The target was the iron chaperone from Ruoffia tabacinasalis.

Target sequence: METFEEYLNTMGDPEHKEKLTEILVWVKEHYPNLNTRIAWNQPMFTNEGTYIIGFSHSKGHISLAPEVKPIKEFKEEIEALGLSHTNNIIRIKWTDPTPFSLIDTLIKYNLEDKAGYTKFWR

Starting nanobody binder (both chains numbered sequentially): QVQLVESGGGLVQAGGSLRLSCVVSGSIPGRHLMGWYRQAPGKQRELVAAISTKGVIYYVDSVKGRFTISKDNAKKTVYLQMNSLKPEDTADYFCNLEYILNPGDQVWGQGTQVTVSS

Predicted complex (target, then binder):
């Protein structure tokens, strides 16, 4: 698959599809300077070739993948929102309110911390 | 088939103002961004400002406080008001439409030249 629309069209639950659609649209609207791509069958946002943030889903949640460093940096903020996480992903249950301010914080952090960075991963 | 036609470019003294217009013809399906890019000689094309269907607005840092993007849905027109112009703003300015969920699916205008003399 090559587009966000193709990825979203694989989703069977229309409410889940709409929730993830609104997140992807929100990121592009607020960060139109980011490039978009599908890699490993997942929607991703990049800046001048470096990974900024990616999204995927499962039956129970959306997975938000900003790399390890921002999760460590913002651990207390993530947990204060009631969101579970691993070292690599933050989970947003389908019934959770979308944490747009956290998403904004993670993108801003990665844009600043990876300024001038050209490799895809940290 | 969507087409974009820019107007409003020209020669202006530093400190002056210009208003660029971009008229959209055809139907725009789906979620999209309208924007202005610029390209100076020997440089890469850069995003200057963008506005979404919901009115979410972006500016590149170098134009914040001087440029204003707006739209008139009834006229199917997007505007870029450029105030306090500097010689560094000299470039070809291009209107752009991008379909958000289909990366790489973009429409470009032909461009309008802005020249700012010192």
């Amino acid at each position: 698959m090559e587009t966000f629309e193709e990825y979203l069209n694989t989703m069977g639950d229309p409410e889940h599809k709409e929730k993830l659609t609104e997140i992807l649209v929100w990121v592009k609207e607020h960060y139109p300077n980011l490039n978009t791509r599908i890699a490993w069958n997942q929607p991703m946002f990049t800046n001048e070739g470096t990974y900024i943030i990616g999204f995927s889903h499962s039956k129970g949640h959306i997975s938000l993948a900003p790399e390890v460093k921002p999760i460590k940096e913002f651990k207390e903020e993530i947990e204060a929102l009631g969101l579970s996480h691993t070292n690599n992903i933050i989970r947003i249950k389908w019934t959770d309110p979308t944490p747009f301010s956290l998403i904004d914080t993670l993108i801003k952090y990665n844009l600043e911390d990876k300024a001038g960075y050209t490799k895809f991963w940290r | 088939q969507v087409q974009l036609v820019e107007s409003g470019g020209g020669l202006v003294q530093a400190g002056g103002s210009l208003r660029l217009s971009c008229v959209v013809s055809g139907s725009i399906p789906g979620r999209h961004l309208m924007g202005w890019y610029r390209q100076a000689p020997g440089k890469q094309r850069e995003l200057v400002a963008a506005i979404s269907t919901k009115g979410v607005i972006y500016y590149v840092d170098s134009v914040k406080g001087r440029f204003t993007i707006s739209k008139d849905n009834a006229k199917k027109t997007v505007y870029l008001q450029m105030n306090s112009l500097k010689p560094e703003d000299t470039a070809d300015y291009f209107c752009n439409l991008e379909y958000i969920l289909n990366p790489g699916d973009q429409v470009w205008g032909q461009g309008t030249q802005v020249t700012v003399s010192s």

All structures and effects on binding were computed, not measured, and reflect how a structure prediction model judged each interface.

The first step replaced binder Leu33 with Val, Tyr58 with Leu and Leu101 with Ile, and predicted affinity was severely compromised. Originally, Leu33 and Tyr58 flanked target Pro32, while Leu101 in CDR3 made backbone hydrogen bonds with target Phe4 and Glu5. The variant could not be placed reliably, so its contacts offered no explanation. The starting design remained the reference.

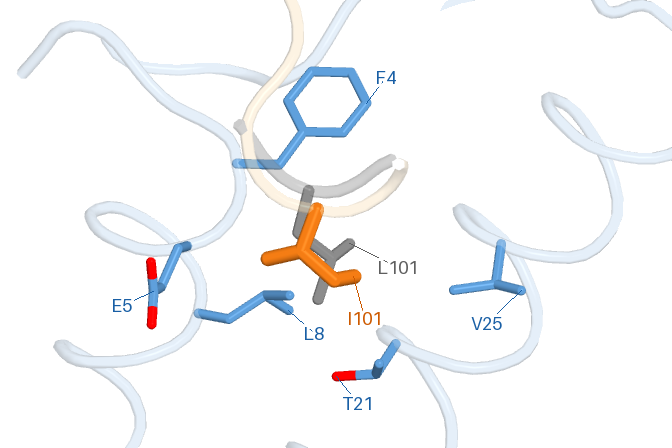
Leu101 to Ile near target Phe4, Glu5, Leu8 and Val25, with the old side chain gray, the new one orange and target residues blue. Throughout, dashed lines are the polar contacts of just the one model drawn; the text follows the consensus of the predictions, so the two can differ.

Relative to the reference, Pro29 to Asp, Lys54 to Arg and Gln106 to Asn made the modelled interaction stronger. In CDR2, Lys54 had formed a salt bridge with target Glu22, whereas Arg reached both Glu22 and Glu29. Its broad guanidinium group plausibly suited this acidic helix face. Binder positions 29 and 106 made no consistent contact, although indirect effects remained possible. This variant became the reference.

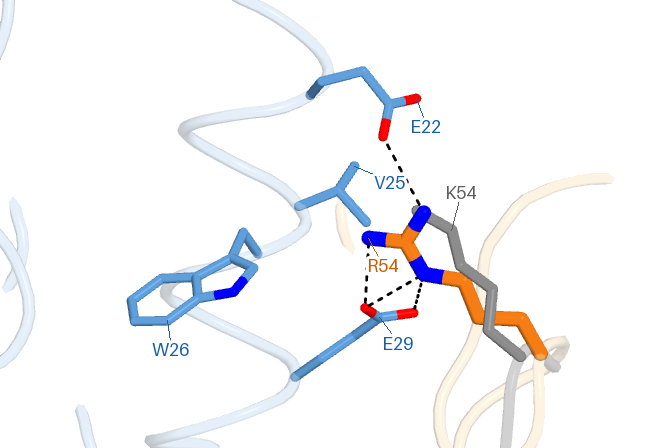
Lys54 to Arg beside target Glu22, Val25, Trp26 and Glu29.

Arg31 to Pro with Gly104 to Lys likely made the nanobody a tighter binder, according to the prediction. Pro31 in CDR1 gave up the salt bridge to target Glu22 but still lay against Val25. Lys104 in CDR3, where Gly had made no lasting contact, paired with target Glu2 and touched Thr3. Binder Tyr58 also gained a hydrogen bond to target Asn33. The new charge pair may have helped, as may a stiffer CDR1. Both replacements were carried into the reference.

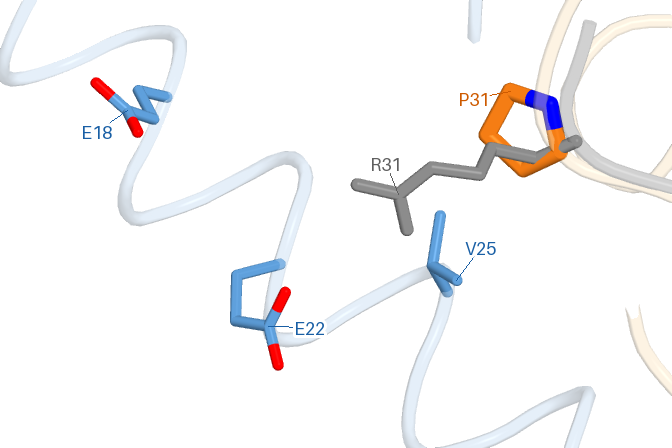
Arg31 to Pro near target Glu18, Glu22 and Val25.

Predicted affinity for Ser52 to Tyr, Arg54 to His and Lys104 to Asp fell sharply. In the reference, Ser52 and Arg54 both engaged target Glu29, and Lys104 engaged Glu2. No dependable arrangement emerged for the variant. Added bulk and lost positive charge beside these glutamates were possible causes, and the replacements were discarded.

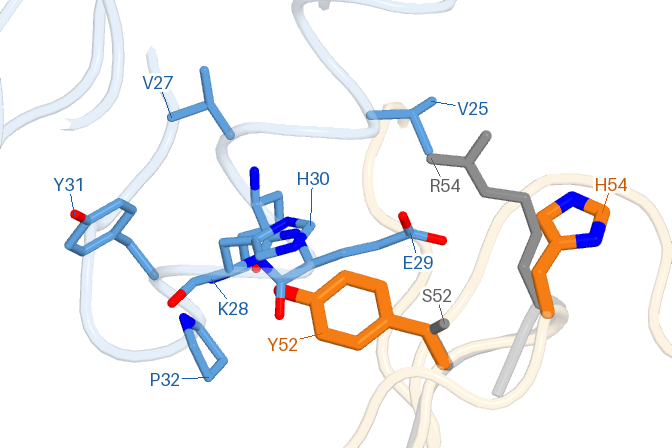
Ser52 to Tyr and Arg54 to His, overlaid on the earlier design's pose, near target Val25, Lys28, Glu29 and His30.

Compared with the reference, Leu33 to Val, Tyr58 to Asn and Lys104 to Leu weakened the computed interaction. The shorter Val only grazed target Lys28 and Pro32, against which Leu had rested. Asn58 hydrogen-bonded to the backbone of target Glu29 in place of Asn33, and Leu104 kept Thr3 but could not pair with Glu2. Looser packing and lost charge could both have contributed. None was retained.

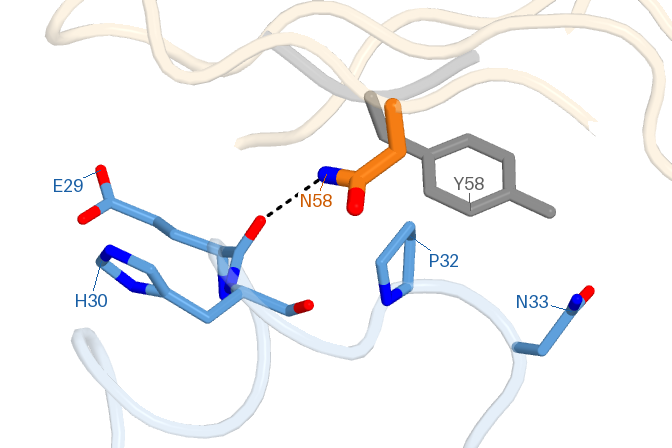
Tyr58 to Asn beside target Glu29, His30, Pro32 and Asn33.

Leu33 to Gln with Lys104 to Tyr was predicted to give a looser binder than the reference. The polar Gln made only marginal contact with target Lys28 and Pro32. Tyr104 lay against target Glu2 and Thr3 without a salt bridge, suggesting that aromatic contact might be a poor substitute for charge here. The pair was dropped.

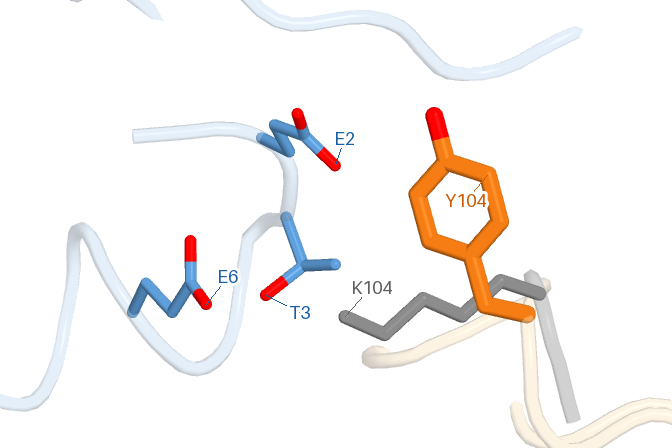
Lys104 to Tyr beside target Glu2, Thr3 and Glu6.

For Val56 to Arg, Asn102 to Met and Pro103 to Leu, predicted affinity was greatly reduced. Arg56 preserved contact with target Glu29 and His30 and added a hydrogen bond to His30. In CDR3, however, Met102 touched target Glu5 without the hydrogen bond Asn had made. Leu103 met target Thr3, while binder Lys104 lost Thr3 and Leu101 lost its packing against Glu5. A disturbed CDR3 may have outweighed the new bond, and the reference stood.

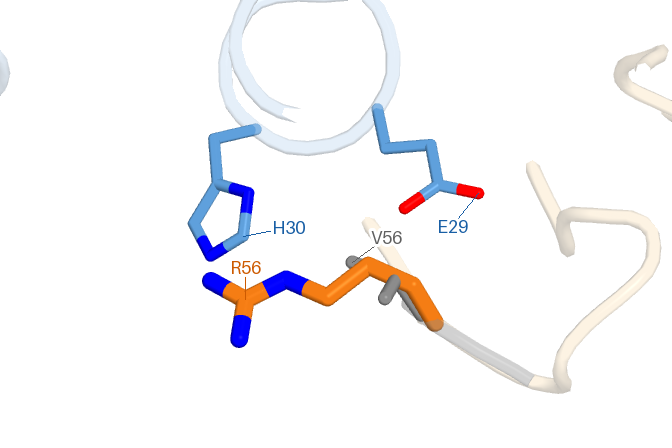
Val56 to Arg beside target Glu29 and His30.

Against the reference, Ser52 to Asp and Glu98 to Gly made the modelled interaction much weaker. Asp52 put a negative charge next to target Glu29, where Ser had donated a hydrogen bond, and binder Val56 lost contact with Glu29 and His30. Gly98 abolished the CDR3 salt bridge to target Lys28. Either electrostatic change could have been costly, and neither was kept.

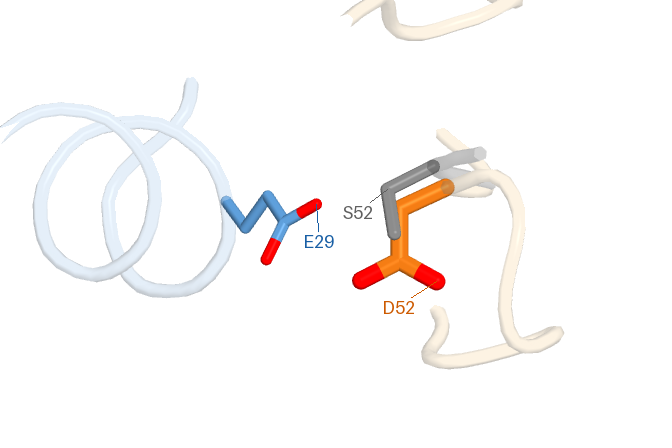
Ser52 to Asp beside target Glu29.

Tyr58 to Glu with Asn102 to Leu likely produced a far looser binder, as modelled. Glu58 touched target His30 and Pro32 but lost the hydrogen bond to Asn33, and Leu102 scarcely reached target Glu5. Neighboring binder Leu101 lost its backbone bond to target Phe4 and its packing against Glu5 and Leu8, suggesting that the loop had come partly unseated. The reference was unchanged.

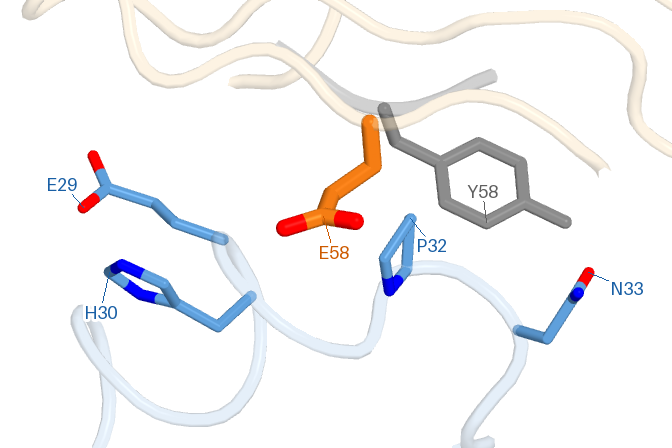
Tyr58 to Glu beside target Glu29, His30, Pro32 and Asn33.

Predicted affinity for Ser52 to Asn, Arg54 to His and Asn102 to Arg was lower. Arg102 turned the hydrogen bond with target Glu5 into a salt bridge. Meanwhile, Asn52 lost the hydrogen bond to target Glu29, His54 made no persistent contact, and binder Val56 came away from Glu29 and His30. The new charge pair apparently did not offset these CDR2 losses, and the variant was set aside.

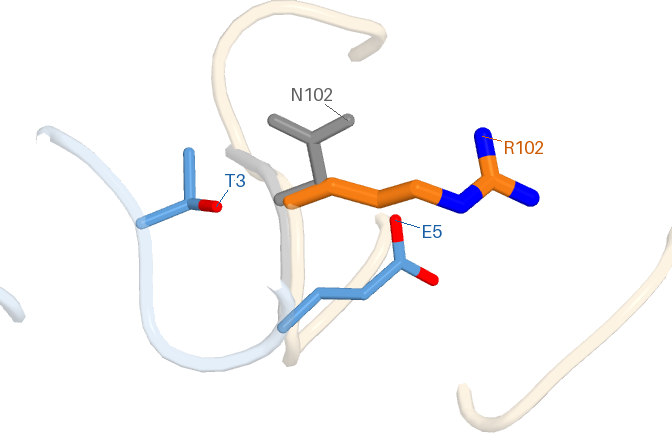
Asn102 to Arg beside target Thr3 and Glu5.

Relative to the reference, Leu33 to Phe, Val56 to Ile and Leu101 to Lys greatly weakened the predicted interaction. Leu101 had nestled among target Phe4, Leu8 and Val25, a nonpolar site where a charged Lys would probably be unfavorable. The complex was too uncertain to confirm this or to assess the other replacements, and all were dropped.

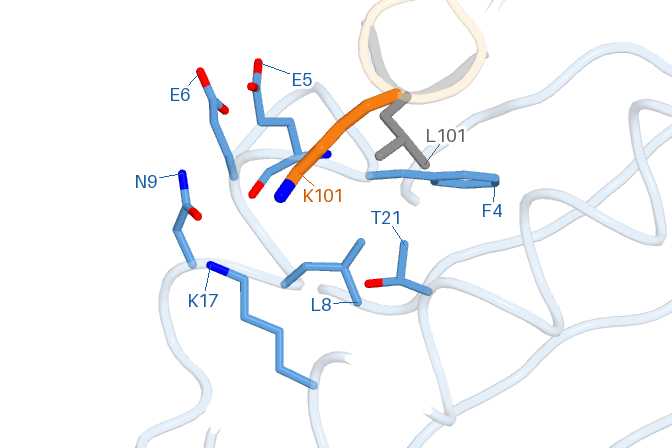
Leu101 to Lys, overlaid on the earlier design's pose, near target Phe4, Glu5, Leu8 and Thr21.

His32 to Tyr, Val56 to Ile and Asp105 to Leu left the binder, by prediction, about as tight as the reference. Ile56 covered target Glu29 and His30 as Val had, while binder positions 32 and 105 made no regular contact. The hydrogen bonds from binder Ser52 to target Glu29 and from binder Tyr58 to target Asn33 disappeared, so neither seemed indispensable. The reference was retained.

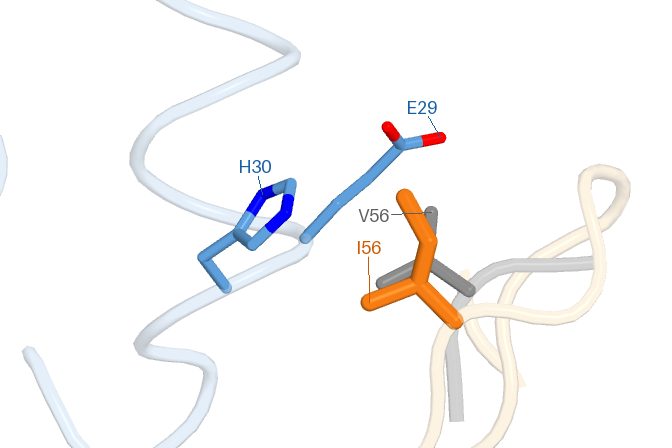
Val56 to Ile beside target Glu29 and His30.

Computed affinity for Ile100 to Thr with Leu101 to Val was heavily compromised. Thr100 still met target Val25 and Lys28, though with less nonpolar surface. Val101 kept the backbone bond to target Glu5 and contact with Leu8, but lost Phe4 and Val25 altogether. The shorter side chain probably underfilled this hydrophobic site. Neither replacement was adopted.

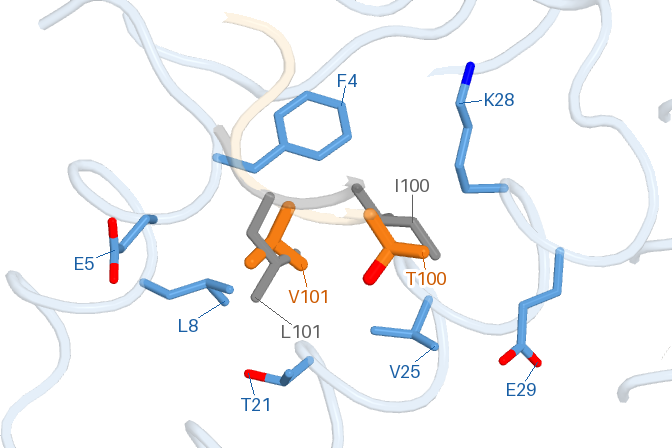
Leu101 to Val and Ile100 to Thr near target Phe4, Glu5, Leu8, Val25 and Lys28.

Compared with the reference, Ser52 to Asn and Pro103 to Ala made the modelled interaction weaker. Ala103, like Pro, only brushed target Thr36. Asn52 touched target Glu29 without hydrogen bonding, and binder Val56 again lost Glu29 and His30. That loss accompanied every Asn or Asp at position 52, suggesting that these larger residues displaced CDR2. The pair was not kept.

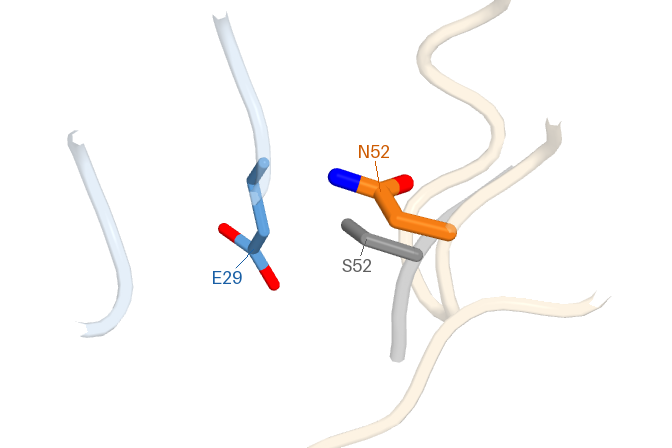
Ser52 to Asn beside target Glu29.

Leu33 to Arg with Asn102 to Gln was predicted to make a much looser binder. Arg33 lost target Lys28, possibly through charge repulsion, and hardly reached Pro32. The longer Gln102 lay against target Thr3 and Glu5 without the hydrogen bond Asn had made, and binder Lys104 lost contact with Thr3. The reference stayed in place.

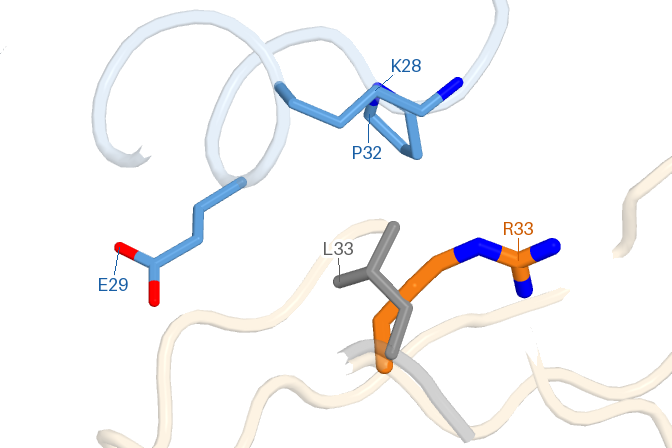
Leu33 to Arg near target Lys28, Glu29 and Pro32.

For Pro31 to Arg and Leu101 to Phe, predicted affinity declined. The restored Arg31 touched target Val25 but did not recover its salt bridge to Glu22. Phe101 reached target Leu24 and Lys28 while giving up Leu8 and the backbone bonds to Phe4 and Glu5, and binder Asn102 lost its bond to Glu5. The ring apparently fitted only by shifting the loop. Both replacements were discarded.

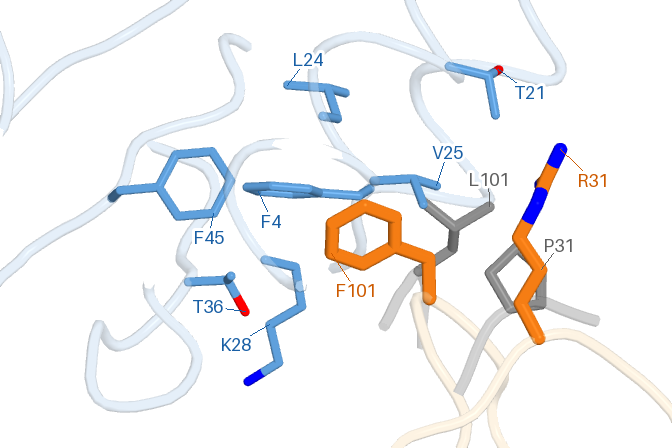
Leu101 to Phe and Pro31 to Arg near target Phe4, Leu24, Val25 and Lys28.

Relative to the reference, Leu33 to Tyr, Tyr58 to Phe and Leu101 to Ile made the computed interaction far weaker. Tyr33 kept the contacts of Leu and added a hydrogen bond to the backbone of target Pro32, while Phe58 lacked the hydroxyl that had bonded to Asn33. Ile101 occupied the same hydrophobic site and also touched target Thr21, but made no backbone bonds to Phe4 or Glu5. Branching near the backbone may have hindered that pairing. The variant was not adopted.

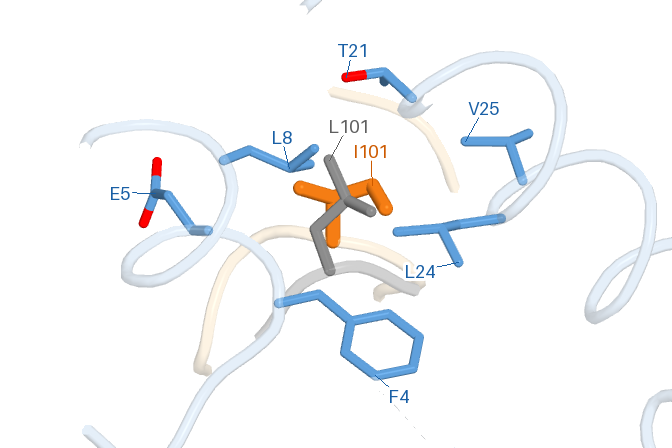
Leu101 to Ile among target Phe4, Glu5, Leu8, Thr21 and Val25.

Leu33 to Ile with Glu98 to Gln likely made the binder neither appreciably tighter nor looser in the prediction. Ile33 kept target Lys28 but lost Pro32, which binder Ala50 now touched. Gln98 replaced the salt bridge to target Lys28 with a hydrogen bond, and binder Asn102 gained one to target Thr3. A neutral polar partner for Lys28 thus seemed adequate here. The reference was retained.

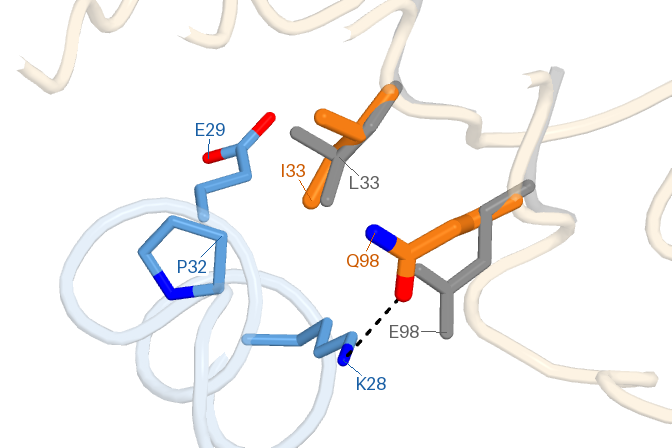
Leu33 to Ile and Glu98 to Gln near target Lys28, Glu29 and Pro32.

The best design overall was the reference set in the third step, carrying Pro29 to Asp, Arg31 to Pro, Lys54 to Arg, Gly104 to Lys and Gln106 to Asn. Its interface was modelled with confidence, and it was predicted to bind better than the starting design.

Final sequence: QVQLVESGGGLVQAGGSLRLSCVVSGSIDGPHLMGWYRQAPGKQRELVAAISTRGVIYYVDSVKGRFTISKDNAKKTVYLQMNSLKPEDTADYFCNLEYILNPKDNVWGQGTQVTVSS

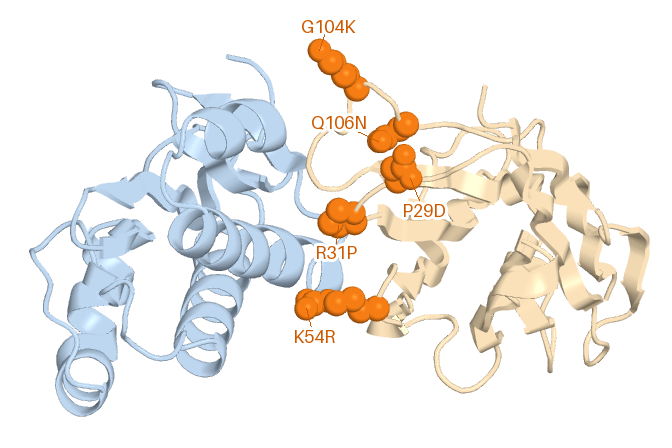
The whole final complex, with the target pale blue, the binder pale orange and side chains differing from the start as orange spheres.

Because every step combined replacements, individual preferences remained inferences. In CDR3, the predictions favored Leu101 seated among target Phe4, Leu8 and Val25, with its backbone bonded to Phe4 and Glu5. Every variant with a shorter, beta-branched, aromatic or charged residue there fared worse. Alongside it, they favored nonpolar Ile100 against target Val25 and Lys28, Asn102 bonded to Glu5, and Glu or Gln at binder position 98 facing Lys28.

Around the target's glutamates, the predictions favored positive charge from binder Arg54 at Glu29 and Lys104 at Glu2, with a small Ser at binder position 52. The remaining surface was best served by nonpolar or aromatic groups: binder Pro31 at target Val25, Leu or Ile at position 33 against Lys28, Val or Ile at position 56 over Glu29 and His30, and Leu47 and Tyr58 at Pro32 and Asn33. The predictions argued against like charges beside target Glu2, Lys28 or Glu29, larger residues at binder position 52, and new contacts gained at the expense of the backbone pairing of CDR3.